Designing a nanobody against a Holdemania DUF1492 protein

A lysine on one of the target's helices meets both CDR1 and CDR3 of the starting nanobody, at a site rich in charged side chains. The target is a DUF1492 domain-containing protein from Holdemania, possibly just one domain of it. Every structure and binding effect here is a computed prediction, not an experimental finding.

Target sequence: MNKPLKCREQEGVIRYLTQCYRKSCQRLKLHRFLTPEKKQEHKDQQQCDELTVALYESALEAMPETYREIIVREFLDESADGWFYNYYTKSTFYRLRQRAIHEFMDCLNV

Starting nanobody: EVQLVESGGGLVQAGGSLRLSCVASGITSDIPYMAWYRQPPGNERDWVATIGTAFTSYADSVKGRFTVSRDNAKNTLYLQMNSLEPEDTATYYCWDLATQIWGQGTLVTVSS

Here is the predicted structure of the unmutated complex.
Amino acid sequence: MNKPLKCREQEGVIRYLTQCYRKSCQRLKLHRFLTPEKKQEHKDQQQCDELTVALYESALEAMPETYREIIVREFLDESADGWFYNYYTKSTFYRLRQRAIHEFMDCLNV
Amino acid sequence: EVQLVESGGGLVQAGGSLRLSCVASGITSDIPYMAWYRQPPGNERDWVATIGTAFTSYADSVKGRFTVSRDNAKNTLYLQMNSLEPEDTATYYCWDLATQIWGQGTLVTVSS
Repeated sequence: MNKPLKCREQEGVIRYLTQCYRKSCQRLKLHRFLTPEKKQEHKDQQQCDELTVALYESALEAMPETYREIIVREFLDESADGWFYNYYTKSTFYRLRQRAIHEFMDCLNV
Repeated sequence: EVQLVESGGGLVQAGGSLRLSCVASGITSDIPYMAWYRQPPGNERDWVATIGTAFTSYADSVKGRFTVSRDNAKNTLYLQMNSLEPEDTATYYCWDLATQIWGQGTLVTVSS
């Protein structure tokens, strides 16, 4: 039986998974330009990167759209700090942010 | 050389439609994550829409009016903008997460 992660731990995990997602996207784009020898050398890495992309995006697709927007803006996007003040009070935003992170983690069954 | 080039901007009446294009070179558009941003005059750049392999996502202000899509054969990302409002006036940019490269932008002006 797995214990639920605390909010601080969940934030660390989603940041790490987002970094993995970005790196996987980068490697997949570059893989297309490798020589045949290097493509063979990196075949296992390519397969792992495809799985990483699929899992991350499946979690985003499964989320309610409001929560998806928060994850996108907070972790993937180049948004300025405080982007949410156009939409939410600070207290409402941080409550929704915690729910969005929890939903993302639930979609990954972690 | 990696490059993103936007086109399709122009002047349009409120209620009208435009389709923006972003042609990628040196990278492919079929690997996620690519996005559209906009910068209204005198304001900060703001996220509009994102397309991945298996999902799309939209800012609240454009939901139901804008649609992001891509044509992998043409290596091109699109933003279909319907029911345009004067508040949609901005320079629109495309962006690629993997390379963190921005396009040069295309200006959209919506008159009332």

Residues are numbered sequentially along each chain, not by an antibody scheme. Every substitution is in the binder, and each round builds on the best design so far, which changes only when a variant is kept.

Round 1. Binder Ser57, in CDR2, rests against target Arg68. How does Ser57→Arg fare against the starting design? Prediction: it fares far worse. No reliable pose emerges, but a long, positive side chain may crowd this spot and repel Arg68.

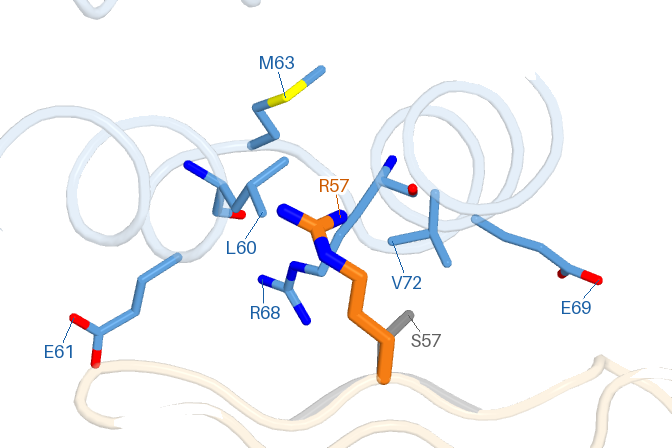
Ser57→Arg laid onto the earlier pose near target Arg68, Glu69 and Val72, with the old side chain gray, the new one orange and target residues blue. These views use one predicted model apiece and draw its polar contacts as dashes; the text goes by what most predictions agree on, which may be fewer bonds.

Round 2. Leu97, in CDR3, lies against target Tyr21 and Arg22. Does binding rise after Leu97→Val? Prediction: no, it falls. Valine touches Arg22 and Cys25 but misses Tyr21, and binder Ile31 loses its contact with target Leu28 and its backbone hydrogen bond to Lys29. Branching close to the backbone may shift how the loops sit.

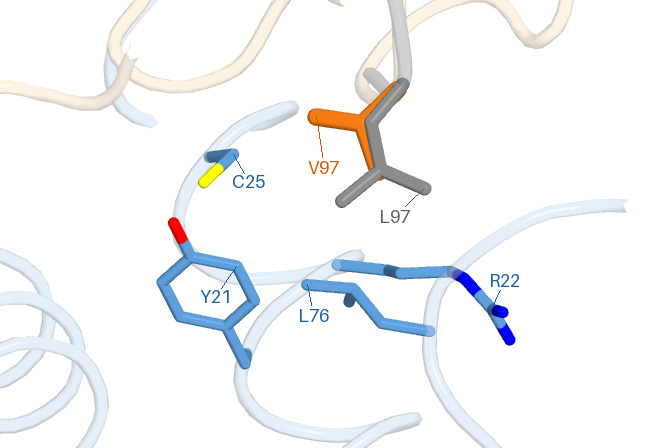
Leu97→Val beside target Tyr21, Arg22 and Cys25.

Round 3. Asp96, in CDR3, forms a salt bridge with target Lys29. Is Asp96→Glu a gain-of-affinity substitution? Prediction: no, it reduces affinity. The variant's placement is uncertain. Since the charge is unchanged, the extra carbon probably spoils the fit.

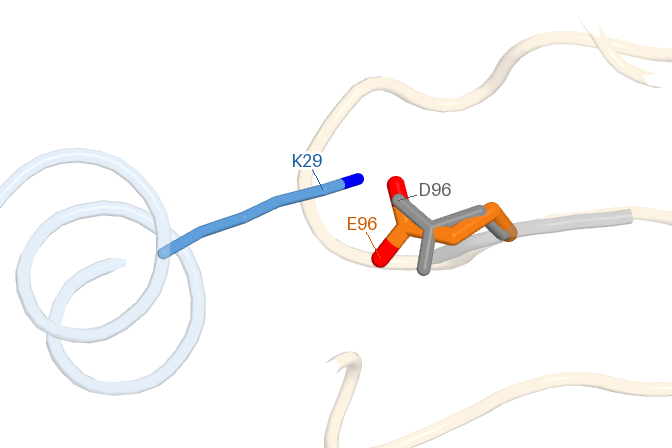
Asp96→Glu beside target Lys29.

Round 4. Tyr58, in CDR2, only grazes target Glu69. Which binds more tightly, the Tyr58→His variant or the best design so far? Prediction: neither; they look equivalent. Histidine is just as marginal a contact, so this side chain seems to contribute little. Tyrosine stays.

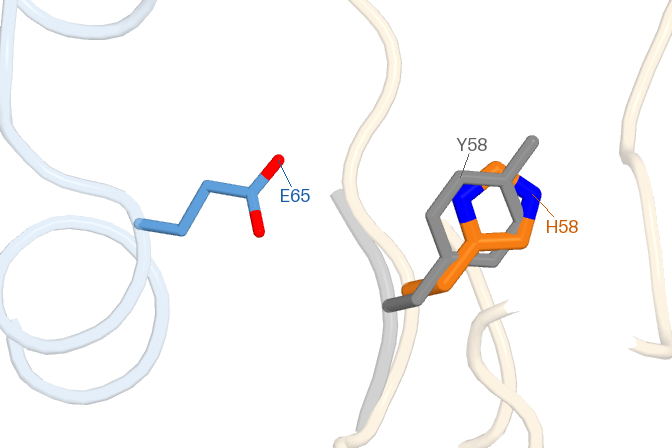
Tyr58→His near target Glu65.

Round 5. Thr56, in CDR2, makes a backbone hydrogen bond with target Arg68. True or false: Thr56→Pro changes binding very little. Prediction: false; binding deteriorates sharply. The complex cannot be modelled with confidence. Proline restricts the backbone and lacks an amide hydrogen, so it may distort the stretch that meets Arg68.

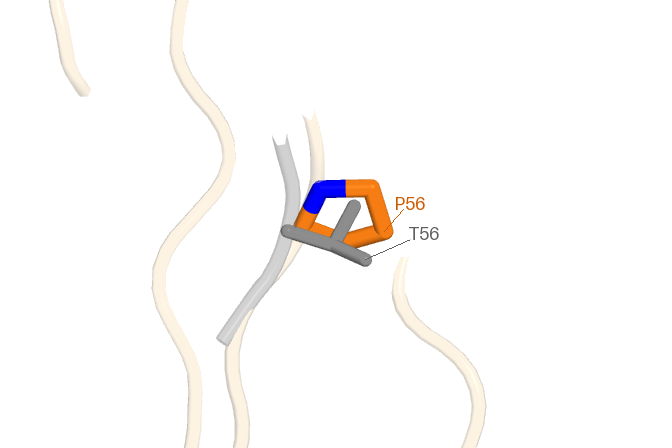
Thr56→Pro laid onto the earlier pose, with no target residue close enough to draw.

Round 6. Phe55, in CDR2, nestles against target Glu57, Leu60 and Glu61. Should Phe55→His be avoided? Prediction: yes, binding drops steeply. No dependable pose remains. A smaller, more polar ring would probably cover Leu60 and the carbon stems of the glutamates less well.

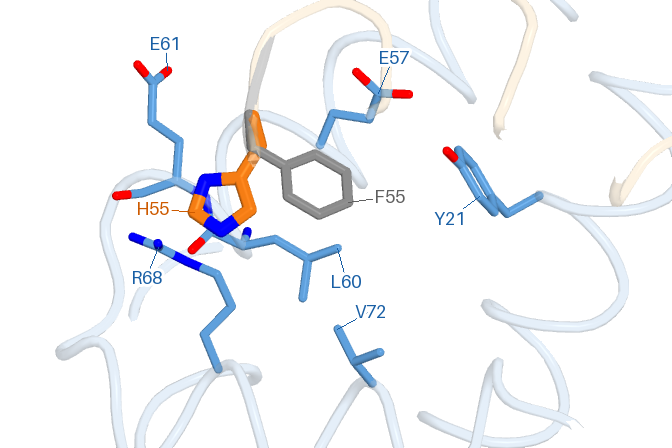
Phe55→His laid onto the earlier pose among target Glu57, Leu60 and Glu61.

Round 7. Tyr33, in CDR1, contacts target Tyr21 and Leu76, while binder Asp96 pairs with target Lys29. How does Tyr33→Asp with Asp96→Asn fare? Prediction: it fares worse, with no trustworthy pose. One substitution brings charge to a hydrophobic patch and the other removes a salt bridge's negative partner; either could be responsible.

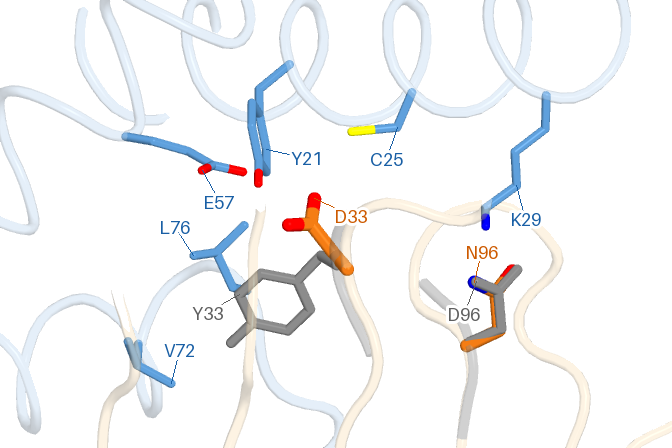
Tyr33→Asp and Asp96→Asn laid onto the earlier pose near target Tyr21, Leu76 and Lys29.

Round 8. Binder Ser57 still sits against target Arg68. Does binding rise after Ser57→Glu? Prediction: no, it falls a long way, and the pose is uncertain. With both a positive and a negative replacement faring badly, limited room is a likelier explanation than charge alone.

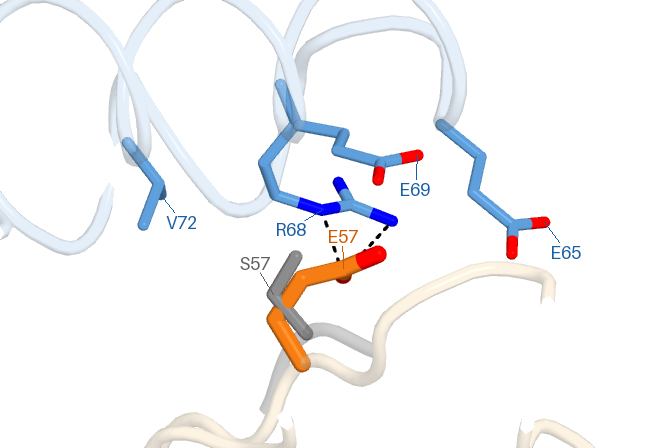
Ser57→Glu near target Glu65, Arg68 and Glu69.

Round 9. Asp30, in CDR1, makes a salt bridge with target Arg32. Does Asp30→Gln gain affinity? Prediction: no, it greatly reduces affinity. The binder finds no convincing placement. Glutamine is neutral and longer, so both the charge pairing and its geometry may suffer.

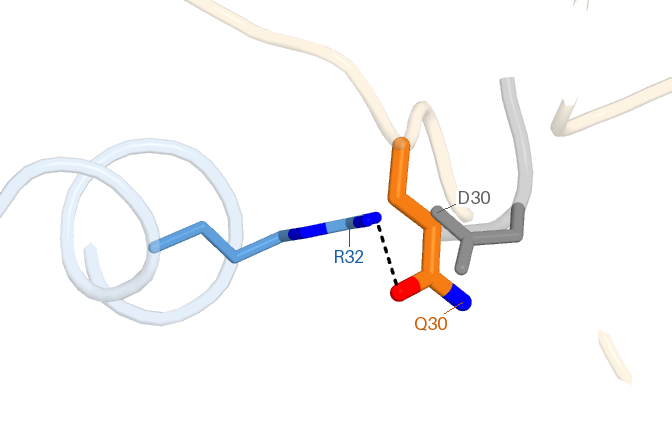
Asp30→Gln beside target Arg32.

Round 10. Pro32, in CDR1, touches target Cys25, Val53 and Glu57. Which binds more tightly, the Pro32→Tyr variant or the best design so far? Prediction: the variant, which is kept. Tyrosine lies against target Cys25, Leu28 and Lys29, the latter two previously held by binder Ile31. Binder Ile27 now reaches target Phe33, and binder Ala98 gains a backbone hydrogen bond to Gln26. The broad ring probably covers this helix better as CDR1 resettles.

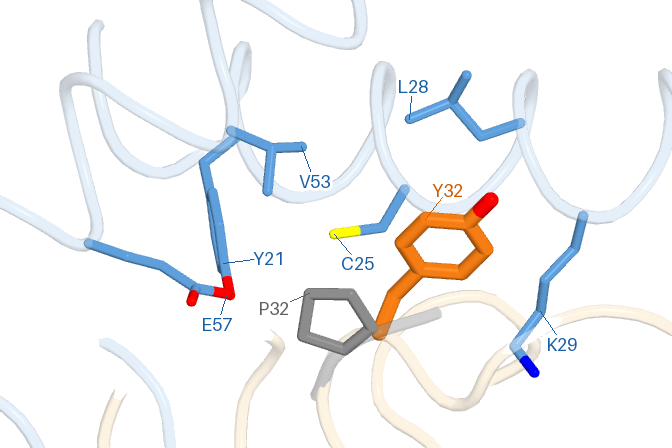
Pro32→Tyr among target Cys25, Leu28, Lys29, Val53 and Glu57.

Round 11. In the design carrying Tyr32, CDR1's Thr28 only brushes target Arg32. True or false: Thr28→Gly changes binding very little. Prediction: false; binding improves, and the substitution is kept. Gly28 makes a backbone hydrogen bond to target Lys29, and binder Ala98 gains one to Arg22. Glycine's flexibility may let the loop approach more closely.

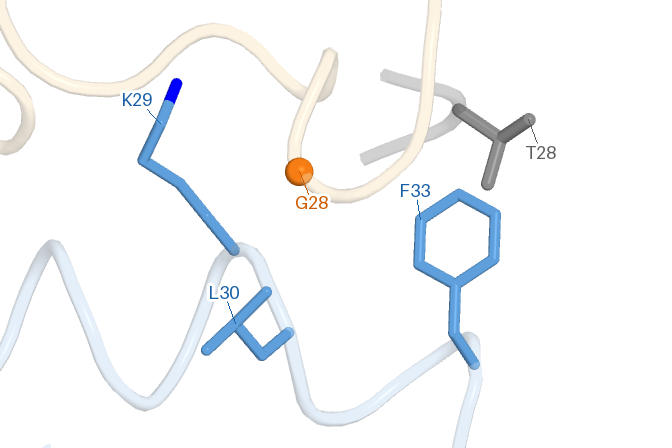
Thr28→Gly near target Lys29, Leu30 and Phe33, with the old binder laid onto the new pose.

Round 12. Ala54, in CDR2, hydrogen-bonds to target Glu57 through its backbone. Should Ala54→Ser be avoided? Prediction: not necessarily; it is about neutral. Serine keeps that bond and adds a side-chain bond to Glu57, which may merely replace bonds to water. Alanine stays.

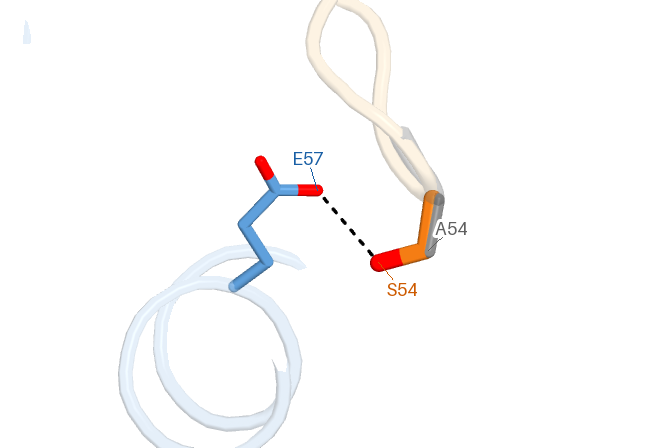
Ala54→Ser beside target Glu57.

Round 13. Binder Tyr32 covers target Cys25, Leu28 and Lys29, while Thr53, in CDR2, bonds to target Glu57 through both backbone and side chain. How does Tyr32→Phe with Thr53→Tyr fare? Prediction: it fares far worse. Phe32 no longer reaches Cys25, and Tyr53 touches target Val53 but keeps only the backbone bond to Glu57. Either loss could matter, as could the added bulk at position 53.

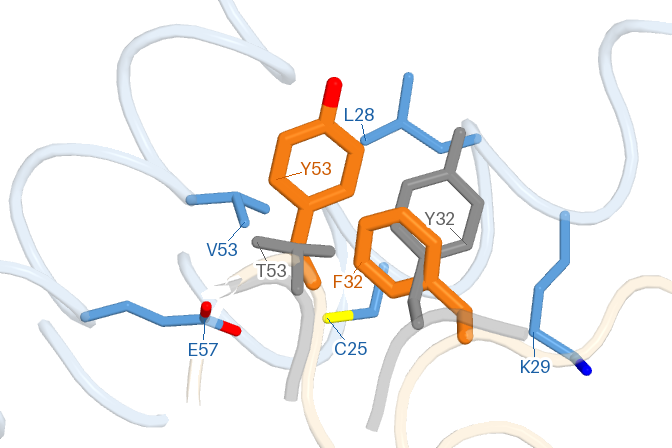
Tyr32→Phe and Thr53→Tyr near target Cys25, Leu28, Lys29, Val53 and Glu57.

Round 14. Binder Tyr33 leans on target Tyr21 and Leu76. Does binding rise after Tyr33→Leu? Prediction: no, it stays about flat. Leucine touches the same residues, suggesting that this hydrophobic patch does not require an aromatic ring. Tyrosine is retained.

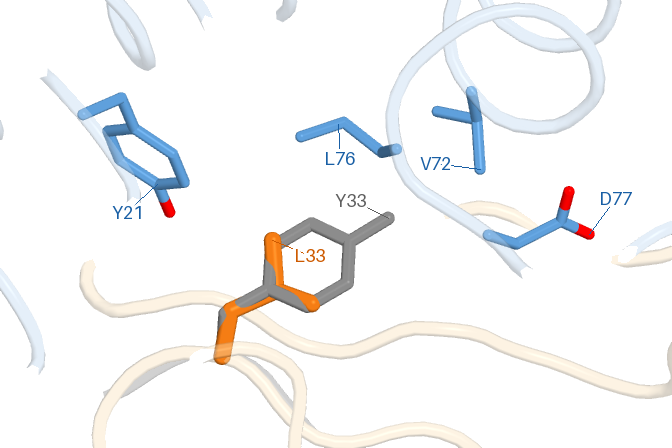
Tyr33→Leu beside target Tyr21 and Leu76.

Round 15. Ala98, in CDR3, fits against target Cys25, Gln26 and Lys29, with a backbone bond to Arg22; binder Tyr33 meets target Tyr21 and Leu76. Does Tyr33→Phe with Ala98→Gly gain affinity? Prediction: no, affinity is much reduced. The pose is unreliable, and this round alone cannot separate the missing hydroxyl from the missing methyl.

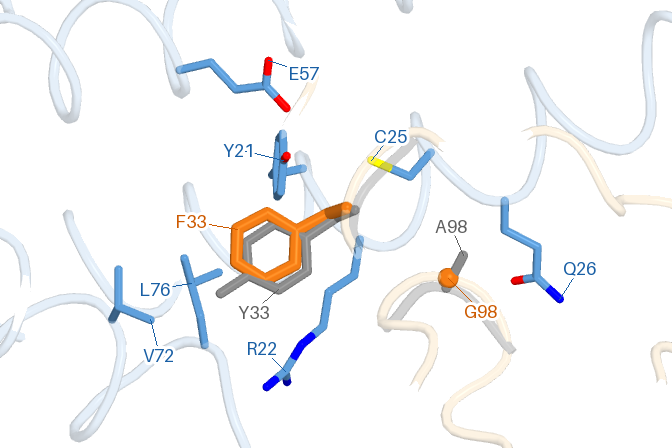
Tyr33→Phe and Ala98→Gly near target Tyr21, Cys25, Gln26 and Leu76.

Round 16. Gly52, in CDR2, scarcely reaches target Glu57, and binder Tyr33 still contacts target Tyr21 and Leu76. Which binds more tightly, Tyr33→Phe with Gly52→Glu or the best design so far? Prediction: the best design so far, by a wide margin. The variant has no credible pose. Glutamate could crowd the loop or repel Glu57, though phenylalanine may share the blame.

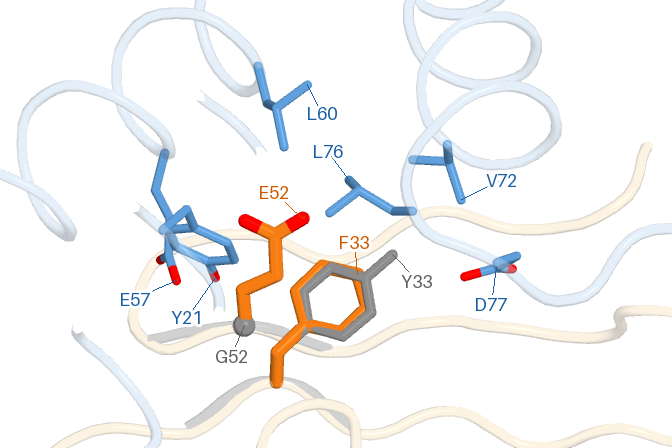
Tyr33→Phe and Gly52→Glu laid onto the earlier pose near target Tyr21, Glu57 and Leu76.

Round 17. Binder Ala98 sits against target Cys25, Gln26 and Lys29 and bonds to Arg22. True or false: Ala98→Gly alone changes binding very little. Prediction: false; binding deteriorates. Glycine hardly touches Gln26 and Lys29 and loses the other contacts, so the methyl probably seats CDR3 on the helix. The drop is smaller than in round 15, hinting that Tyr33→Phe carries a cost there too.

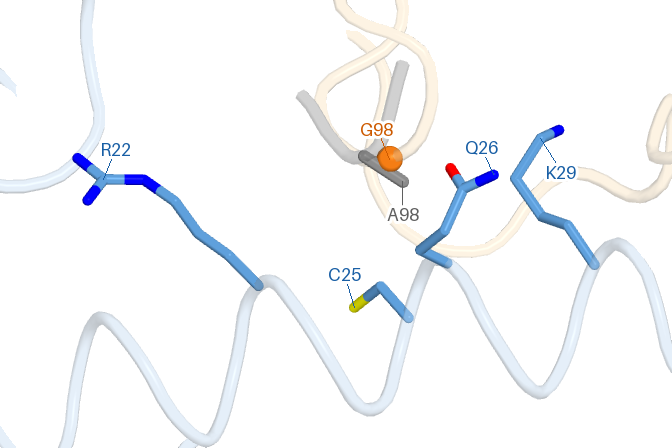
Ala98→Gly near target Arg22, Cys25, Gln26 and Lys29.

Round 18. Binder Asp30 pairs with target Arg32 and makes a backbone bond to Lys29, while binder Gly52 skims target Glu57. Should Asp30→Glu with Gly52→His be avoided? Prediction: yes, binding drops heavily, leaving no secure pose. A longer acid could misalign the salt bridge, or histidine could lack room; neither is tested alone.

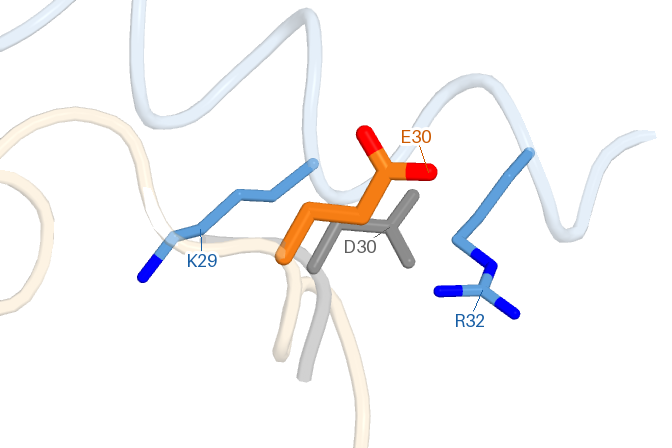
Asp30→Glu near target Lys29 and Arg32.

Round 19. In CDR3, Leu97 now contacts target Tyr21, Arg22 and Leu76, while Gln100 lightly touches target Arg22 and Glu78. How does Leu97→Gly with Gln100→Arg fare? Prediction: it fares better, and both are kept. Arg100 forms a salt bridge with Glu78, despite sitting near the like-charged Arg22. Gly97 gives up most of its contact and binder Ala98 loses its bond to Arg22, but binder Tyr33 now hydrogen-bonds to Arg22 and touches Cys25. The salt bridge, the room freed by glycine, or both may explain the gain.

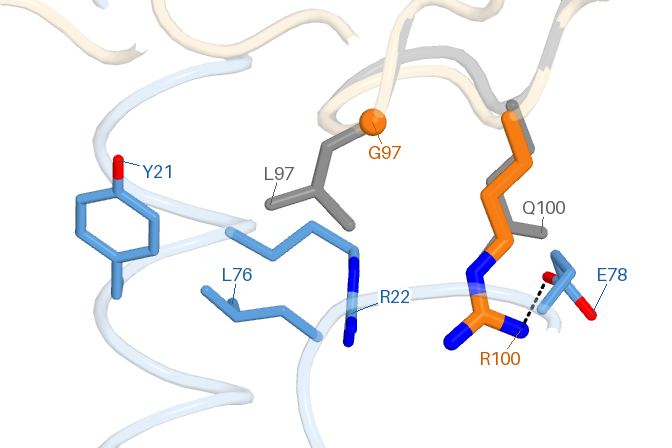
Leu97→Gly and Gln100→Arg near target Tyr21, Arg22, Leu76 and Glu78.

The best design overall carries Thr28→Gly, Pro32→Tyr, Leu97→Gly and Gln100→Arg. It is predicted to bind far better than the start, with a confidently modelled interface.

Final nanobody: EVQLVESGGGLVQAGGSLRLSCVASGIGSDIYYMAWYRQPPGNERDWVATIGTAFTSYADSVKGRFTVSRDNAKNTLYLQMNSLEPEDTATYYCWDGATRIWGQGTLVTVSS

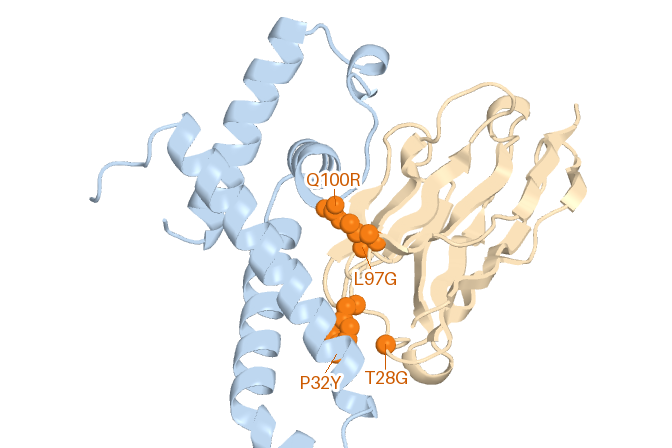
The final complex, with the target pale blue, the binder pale orange and side chains that differ from the start as orange spheres.

What does this target want from a binder? Along its helix from Tyr21 to Phe33, the predictions favor a flexible glycine at binder position 28, tyrosine at 32, alanine at 98, and aspartates at 30 and 96 facing target Arg32 and Lys29. Position 33 accepts tyrosine or leucine against target Tyr21 and Leu76, though only tyrosine can offer the later side-chain bond to Arg22.

In CDR2, they favor phenylalanine at 55 against target Leu60, a small serine at 57, and a backbone free to bond with target Glu57 and Arg68. Near target Glu78, they favor Arg100 and Gly97 as a pair. Binder framework residues Tyr37, Asp46, Trp47 and Lys63 also meet the target, but go untested.

The predictions argue against long charged side chains at 57, proline at 56, histidine at 55, valine at 97, glycine at 98, and the tested replacements for either aspartate. Enlarging Gly52 or Thr53, or putting phenylalanine at 32 or 33, also looks risky, although those substitutions appear only in combinations.